# Sequence replacements in a nanobody against lactoylglutathione lyase

Target, lactoylglutathione lyase from Pseudonocardia: MDVGPPVIARISGAMLAVQDQDVMVGFFEKLGFCKTVDRALWPGARWVEVALPNAETSIVLTPARAYHREPDRLYTLTLSCHDLLATAETLRAAGIEVDGPTHEPSGSYIQVVDPEGRVLFVDDKADPAA

Starting nanobody binder, numbered sequentially: QVQLQESGGGLVQPGGSLRLSCAASGFTFSNNIMYWVRQAPEKGLEWVSTILASGDTTYYKDSVKGRFTVSRDNAKNTLYLQMNSLKPEDAAQYYCATLSYGFGGREYRGQGTQVTVSS

Modelled complex:
């Protein structure tokens, strides 16, 4: 029998406190994200989101300075791509610093350095296992 | 298991120099981006410098550029931070750090080494 919809419908967003929202939008656009929200909240504070096309979840780029806090030092998410070598090449051509690909027992991945110095893991798990 | 051990801190006068070391074990050091963070009293952790896995690319917080040099010796599993022209605002507990893909991107840090700059 059908069960009702789940109580929680989706993960709507992941927060990242950043120093410069526009610089970080540009970085995520090079990774294939689009800016989906950009709204003023009060003077010096904007609500900014980026998301992959058709994604349920966005990354919310919060303005650390306007919130009187430090930018986040670490990501709390990882990303996946279809091809690590091709992705690394594309990102490097766009001027992004990338280490790898790396192969370890835990998996294969690249390490992408964002414009504010954080390290973002990108693995090759975008394709379902055969 | 990941282990990081910092050393080389101490007391210096303003304008002095120190060289910090970080001995690493329990992971493949040459695969990992390494970085230094510091913590002054009543402050949060502050990023200082990053070095990519090969050692060829480095990044620095603006306030330390030209004074600090991060380096690594992948054969010895050791990270270094050469600190020159030290200022009172550089006084802090210094930690070396890395992230582990296999543990969800968790940060590993050592116990740190204290740098004190007295005027």
């Amino acid at each position: 029998m059908d069960v009702g919809p789940p109580v929680i419908a989706r993960i709507s967003g992941a927060m990242l406190a950043v120093q410069d929202q526009d610089v970080m939008v540009g970085f995520f656009e090079k990774l294939g994200f689009c800016k989906t929200v950009d709204r003023a909240l009060w003077p010096g504070a904007r609500w900014v989101e980026v998301a992959l096309p058709n994604a349920e979840t966005s990354i919310v780029l919060t303005p650390a300075r306007a919130y009187h806090r430090e930018p986040d030092r670490l990501y709390t998410l990882t990303l996946s791509c279809h091809d690590l070598l091709a992705t690394a090449e594309t990102l490097r051509a766009a001027g992004i610093e990338v280490d790898g690909p790396t192969h370890e027992p835990s998996g294969s991945y690249i390490q992408v350095v964002d414009p504010e110095g954080r390290v973002l893991f990108v693995d090759d798990k975008a394709d379902p296992a055969a | 298991q990941v282990q990081l051990q910092e050393s080389g801190g101490g007391l210096v006068q303003p304008g002095g120099s120190l060289r910090l070391s970080c001995a690493a074990s329990g992971f493949t050091f040459s695969n990992n981006i390494m970085y230094w963070v510091r913590q002054a009293p009543e402050k949060g952790l502050e990023w200082v410098s990053t070095i990519l896995a090969s050692g060829d690319t480095t990044y620095y917080k603006d306030s330390v550029k030209g004074r600090f040099t991060v380096s690594r010796d992948n054969a010895k599993n050791t990270l270094y931070l050469q600190m020159n022209s030290l200022k009172p605002e550089d006084a802090a507990q210094y930690y070396c750090a890395t992230l582990s893909y296999g543990f969800g991107g968790r940060e590993y840090r050592g116990q740190g080494t204290q740098v004190t700059v007295s005027s």

All structures and binding effects described here are computed predictions, not measurements.

## Variant 1

Problem: Evaluate the effect of G102->T + G105->W on the binder's predicted affinity.

Solution: Predicted affinity decreases sharply. Both CDR3 glycines only graze the target. The new T102 hydrogen-bonds to target E104 and S106, and W105 rests against target T78 and F121. However, binder N31 loses its hydrogen bond to target E104, and binder Y101 loses target S106, so the added bulk may disturb existing contacts. The starting design remains the parent sequence.

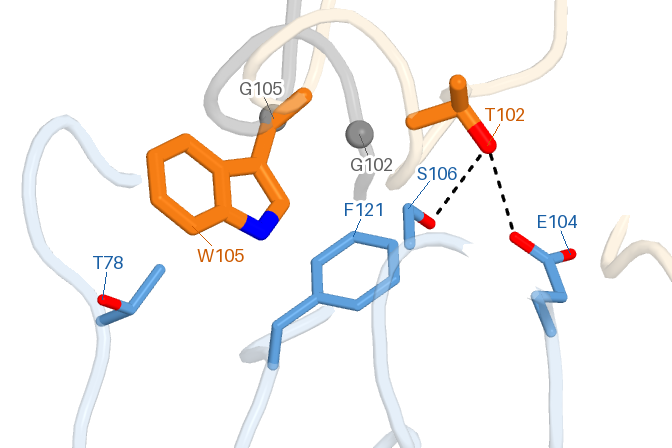
G102->T + G105->W beside target T78, E104, S106 and F121, with old side chains gray, new ones orange and target residues blue. Here and below, any dashes link polar atoms that lie close in one sampled model; some don't hold up in repeat predictions, and the text doesn't count them.

## Variant 2

Problem: Does A53->K + Y101->N render the binder less effective in the predictions?

Solution: Yes, it is predicted to be far less effective. In the parent, CDR2's A53 bonds through its backbone to target D99, while CDR3's Y101 lies against target S106, G107, Y109 and F121 and hydrogen-bonds to D123. The variant has no reliable pose, but losing the aromatic ring is a plausible cause.

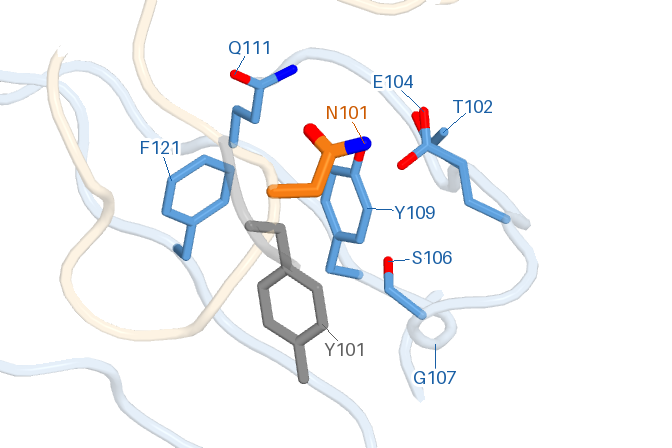
Y101->N, overlaid on the parent's pose, near target S106, G107, Y109 and F121.

## Variant 3

Problem: True or false: G102->S + F103->D strengthens predicted binding.

Solution: True, predicted binding improves, and this becomes the parent sequence. In CDR3, position 102 still just brushes target S106, and neither residue at 103 makes a lasting contact. Binder Y101 even loses its packing against target S106, so the contacts do not explain the gain.

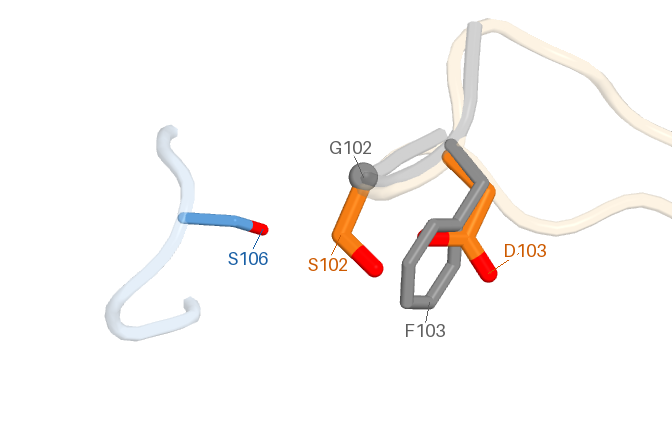
G102->S + F103->D near target S106.

## Variant 4

Problem: Does L52->R + A53->H + L99->M give better predicted affinity than the parent sequence has?

Solution: No, predicted affinity is about equal. In CDR2, R52 keeps leucine's contact with target D99 and adds salt bridges to E97 and D99, while H53 adds a hydrogen bond to D99. In CDR3, M99 keeps target F121 but trades V119 for L74. The new polar bonds may merely repay the cost of displacing water.

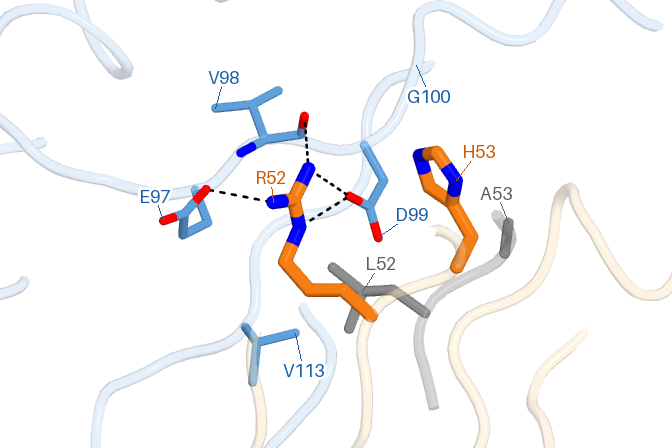
L52->R + A53->H beside target E97, V98 and D99.

## Variant 5

Problem: Evaluate the effect of I33->D + G105->F on modelled affinity.

Solution: Modelled affinity decreases. CDR1's I33 fits against target D99, Q111 and V119, whereas aspartate retains only the Q111 packing and brings a negative charge close to D99. Binder Y101 also loses its hydrogen bond to target D123. These costs probably outweigh F105's new contacts with target T78 and F121.

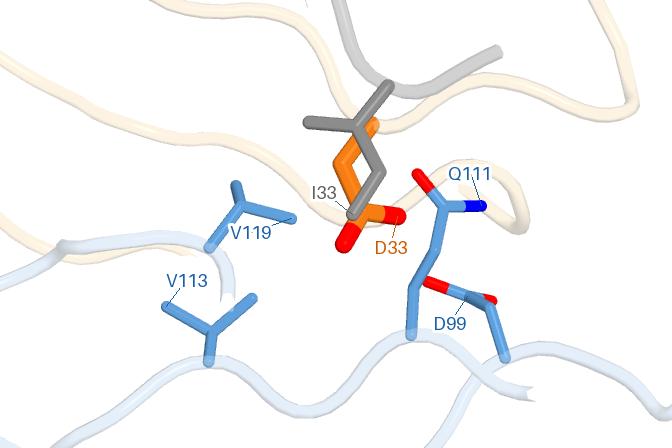
I33->D among target D99, Q111, V113 and V119.

## Variant 6

Problem: Is A53->R + Y59->I expected to render the binder less effective?

Solution: No; it is expected to be about equally effective. R53 adds a salt bridge to target D99 and a hydrogen bond to T102, while I59 keeps target V113 but gives up E97. Binder N31 and Y101 lose their hydrogen bonds to target Q111 and D123, so gains and losses may cancel. The parent sequence stays.

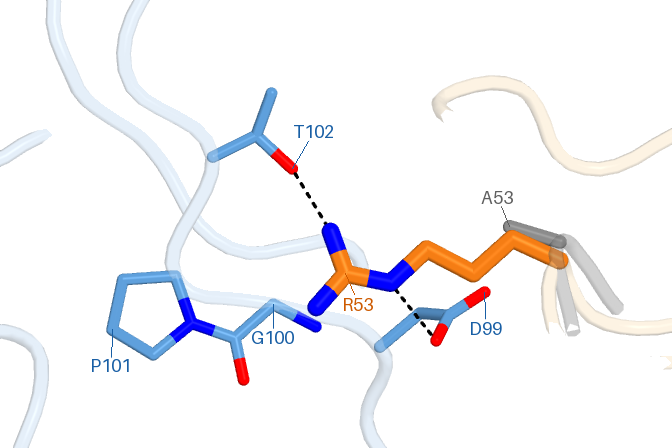
A53->R beside target D99 and T102.

## Variant 7

Problem: True or false: I33->L + Y101->R strengthens computed binding.

Solution: False; computed binding gets much weaker. L33 retains target Q111 and V119 but loses D99. R101 keeps only target Y109, giving up G107, F121 and D123. A flexible, charged chain appears to substitute poorly for a flat ring here, although L33 may share the blame.

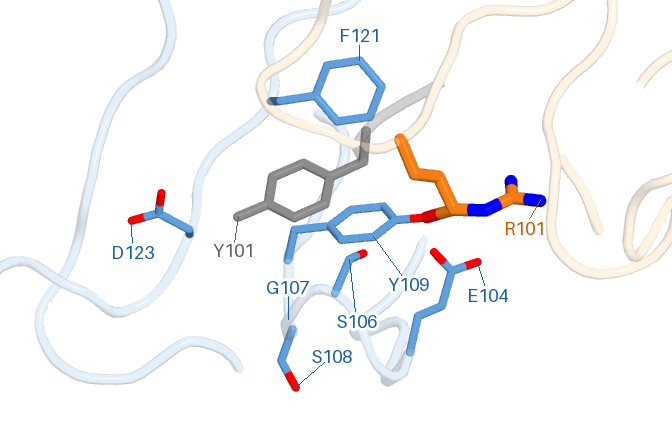
Y101->R near target G107, Y109, F121 and D123.

## Variant 8

Problem: Does N32->T + T50->L give better predicted affinity than the parent sequence has?

Solution: No, predicted affinity is about the same. Binder position 32 skims target Q111 either way. In CDR2, L50 exchanges a faint contact with target G117 for packing against V113, perhaps offset by binder N31 losing its backbone bond to target Q111.

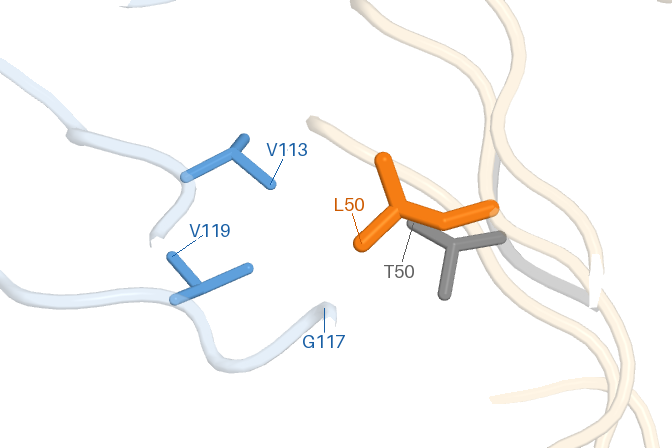
T50->L beside target V113, G117 and V119.

## Variant 9

Problem: Evaluate the effect of T57->H + L99->I + E107->M on predicted affinity.

Solution: Predicted affinity falls steeply. In the parent, T57 touches target E97, L99 covers target V119 and F121, and E107 forms a salt bridge with target R73. Methionine cannot supply that charge pair, and isoleucine branches differently from leucine. With no dependable pose for the variant, the cause remains uncertain.

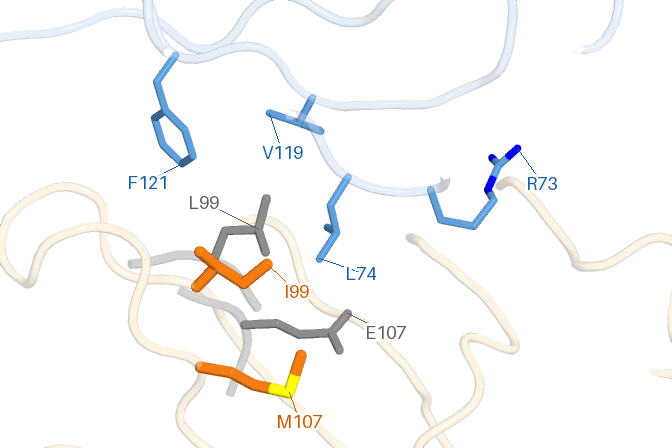
L99->I + E107->M near target R73, L74, V119 and F121.

## Variant 10

Problem: Does T57->E + L99->F + Y101->P render the modelled binder less effective?

Solution: Yes, modelled binding is far less effective. No trustworthy pose emerges, so explanations are tentative. Proline removes the ring that meets target Y109 and F121, phenylalanine may crowd target V119, and glutamate may repel target E97.

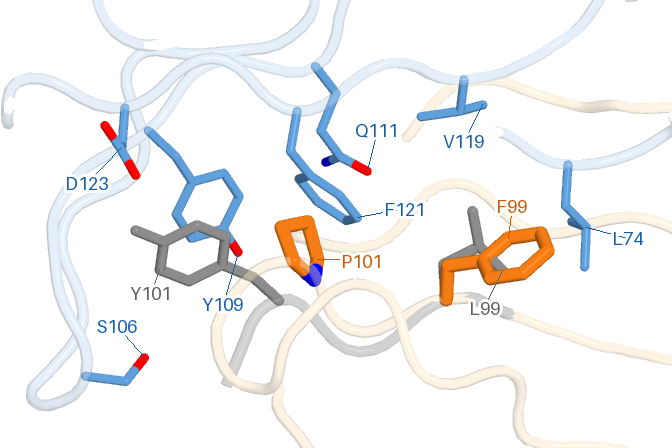
L99->F + Y101->P, overlaid on the parent's pose, near target Y109, V119, F121 and D123.

## Variant 11

Problem: True or false: A53->S + S102->G strengthens predicted binding.

Solution: True, predicted binding improves, giving a new parent sequence. S53 keeps the backbone bond to target D99 and adds another hydrogen bond to it, as suits a small hydroxyl beside a carboxylate. The restored G102 still only grazes target S106, but binder Y101 regains its packing there. Either replacement could be responsible.

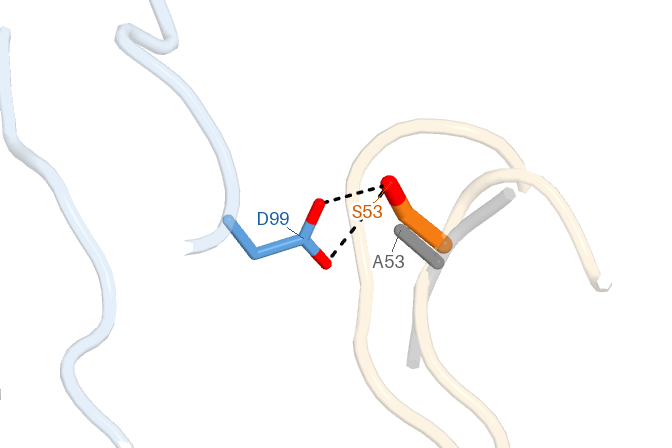
A53->S beside target D99.

## Variant 12

Problem: Does S53->L + Y101->P give better computed affinity than the parent sequence has?

Solution: No, computed affinity is far poorer. Leucine lacks serine's hydroxyl for bonding to target D99, and proline lacks the ring and hydroxyl that engage target Y109, F121 and D123. The variant cannot be placed reliably, but the result fits a need for tyrosine at binder position 101.

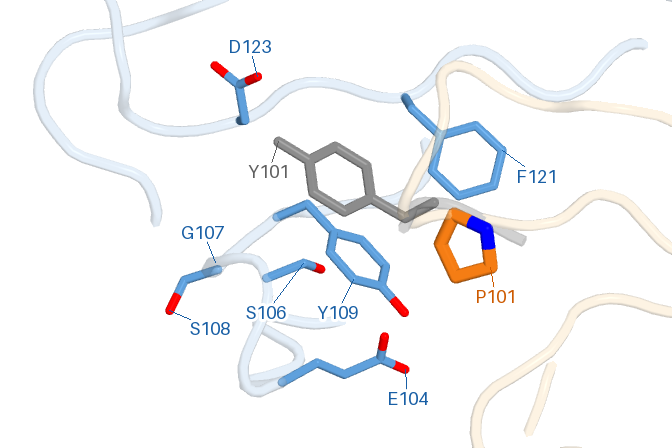
Y101->P near target S106, Y109, F121 and D123.

## Variant 13

Problem: Evaluate the effect of S53->N + S100->D on expected affinity.

Solution: Expected affinity decreases greatly. N53 keeps the backbone bond to target D99 but loses serine's additional bond, and binder I33 also parts from D99. CDR3 position 100 hardly reaches target F121 either way. An extra negative charge near this acidic surface may hurt, but the contacts do not account for so large a drop.

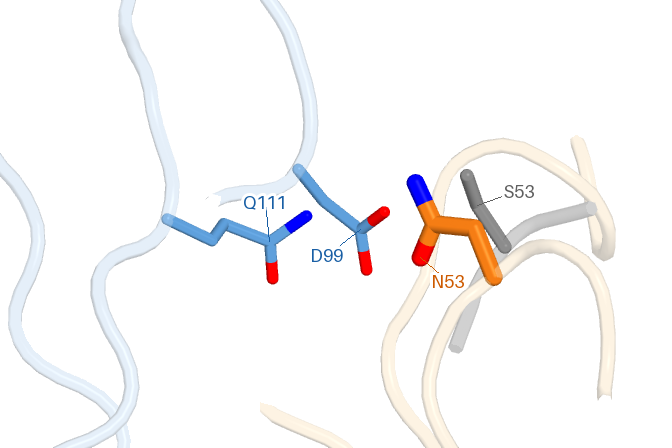
S53->N beside target D99 and Q111.

## Variant 14

Problem: Is N32->S + D103->F predicted to render the binder less effective?

Solution: Yes, it is predicted to be less effective. S32 loses asparagine's glancing contacts with target E104 and Q111, while binder position 103 still has no stable partner. Together with variant 3, this suggests a preference for aspartate over phenylalanine at 103, though neither variant isolates it.

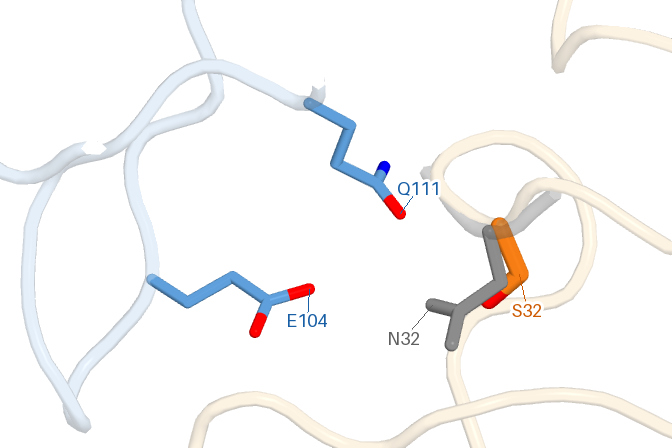
N32->S near target E104 and Q111.

## Variant 15

Problem: Does L52->S + S53->A + Y59->V give better predicted affinity than the parent sequence has?

Solution: Yes, predicted affinity is better, and this becomes the parent sequence. S52 trades leucine's packing against target D99 for a hydrogen bond to E97. A53 loses serine's extra bond to target D99 but keeps the backbone one. V59 settles against target E116 and G117, whereas tyrosine only brushes E97.

Binder I33 gains target V112 and V113, and binder Y35 gains target V119, although binder N31 loses target T102 and E104. The smaller CDR2 side chains may let this face sit closer.

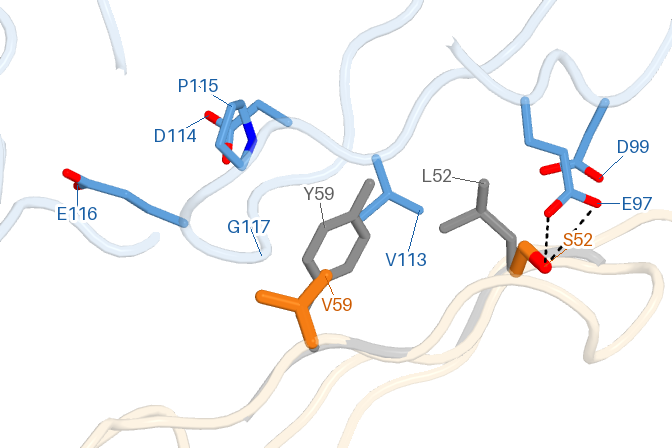
L52->S + Y59->V, with the previous binder overlaid on the new pose, near target E97, D99, E116 and G117.

## Variant 16

Problem: True or false: Y35->I + T50->M + S52->I strengthens modelled binding.

Solution: False; modelled binding gets much weaker. I35 loses tyrosine's contact with target V119. M50 keeps target V113 but loses the hydrogen bond to G117's backbone, and I52 loses the one to target E97. Binder I33 also leaves target V112 and V113. Removing these hydroxyl-bearing residues probably costs both polar bonds and fit.

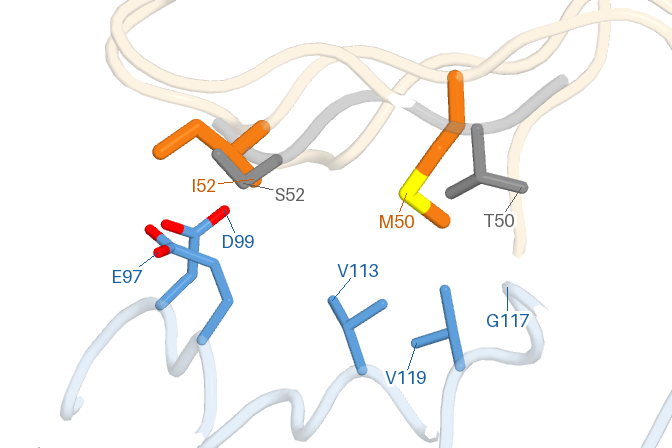
T50->M + S52->I near target E97, D99, V113 and G117.

## What the predictions favor

The best design is variant 15, which carries L52->S + Y59->V + F103->D relative to the start and has far better predicted binding.

Final sequence: QVQLQESGGGLVQPGGSLRLSCAASGFTFSNNIMYWVRQAPEKGLEWVSTISASGDTTVYKDSVKGRFTVSRDNAKNTLYLQMNSLKPEDAAQYYCATLSYGDGGREYRGQGTQVTVSS

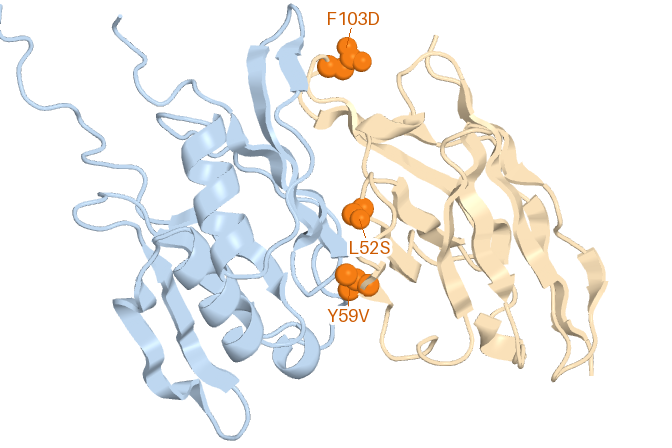
The final complex, with the target pale blue, the binder pale orange and side chains that differ from the start as orange spheres.

In CDR3, the predictions favor tyrosine at 101, with its ring against target Y109 and F121 and a hydrogen bond to D123. Every variant replacing it fares far worse, though always alongside other replacements. Hydrophobic binder residues I33 and L99, helped by Y35, cover the patch around target V119, and acidic binder E107 pairs with target R73.

In CDR2, compact side chains appear to suit the target: hydroxyl-bearing residues at 50, 52 and 57 for target G117 and E97, alanine or serine at 53 beside target D99, and valine at 59. Aspartate at binder position 103 also seems favored, for unclear reasons.

The predictions argue against an acid at binder position 33, added bulk at 102 and 105 together, and jointly making 35, 50 and 52 purely hydrophobic. Variants adding salt bridges to target E97 or D99 bring no clear predicted gain.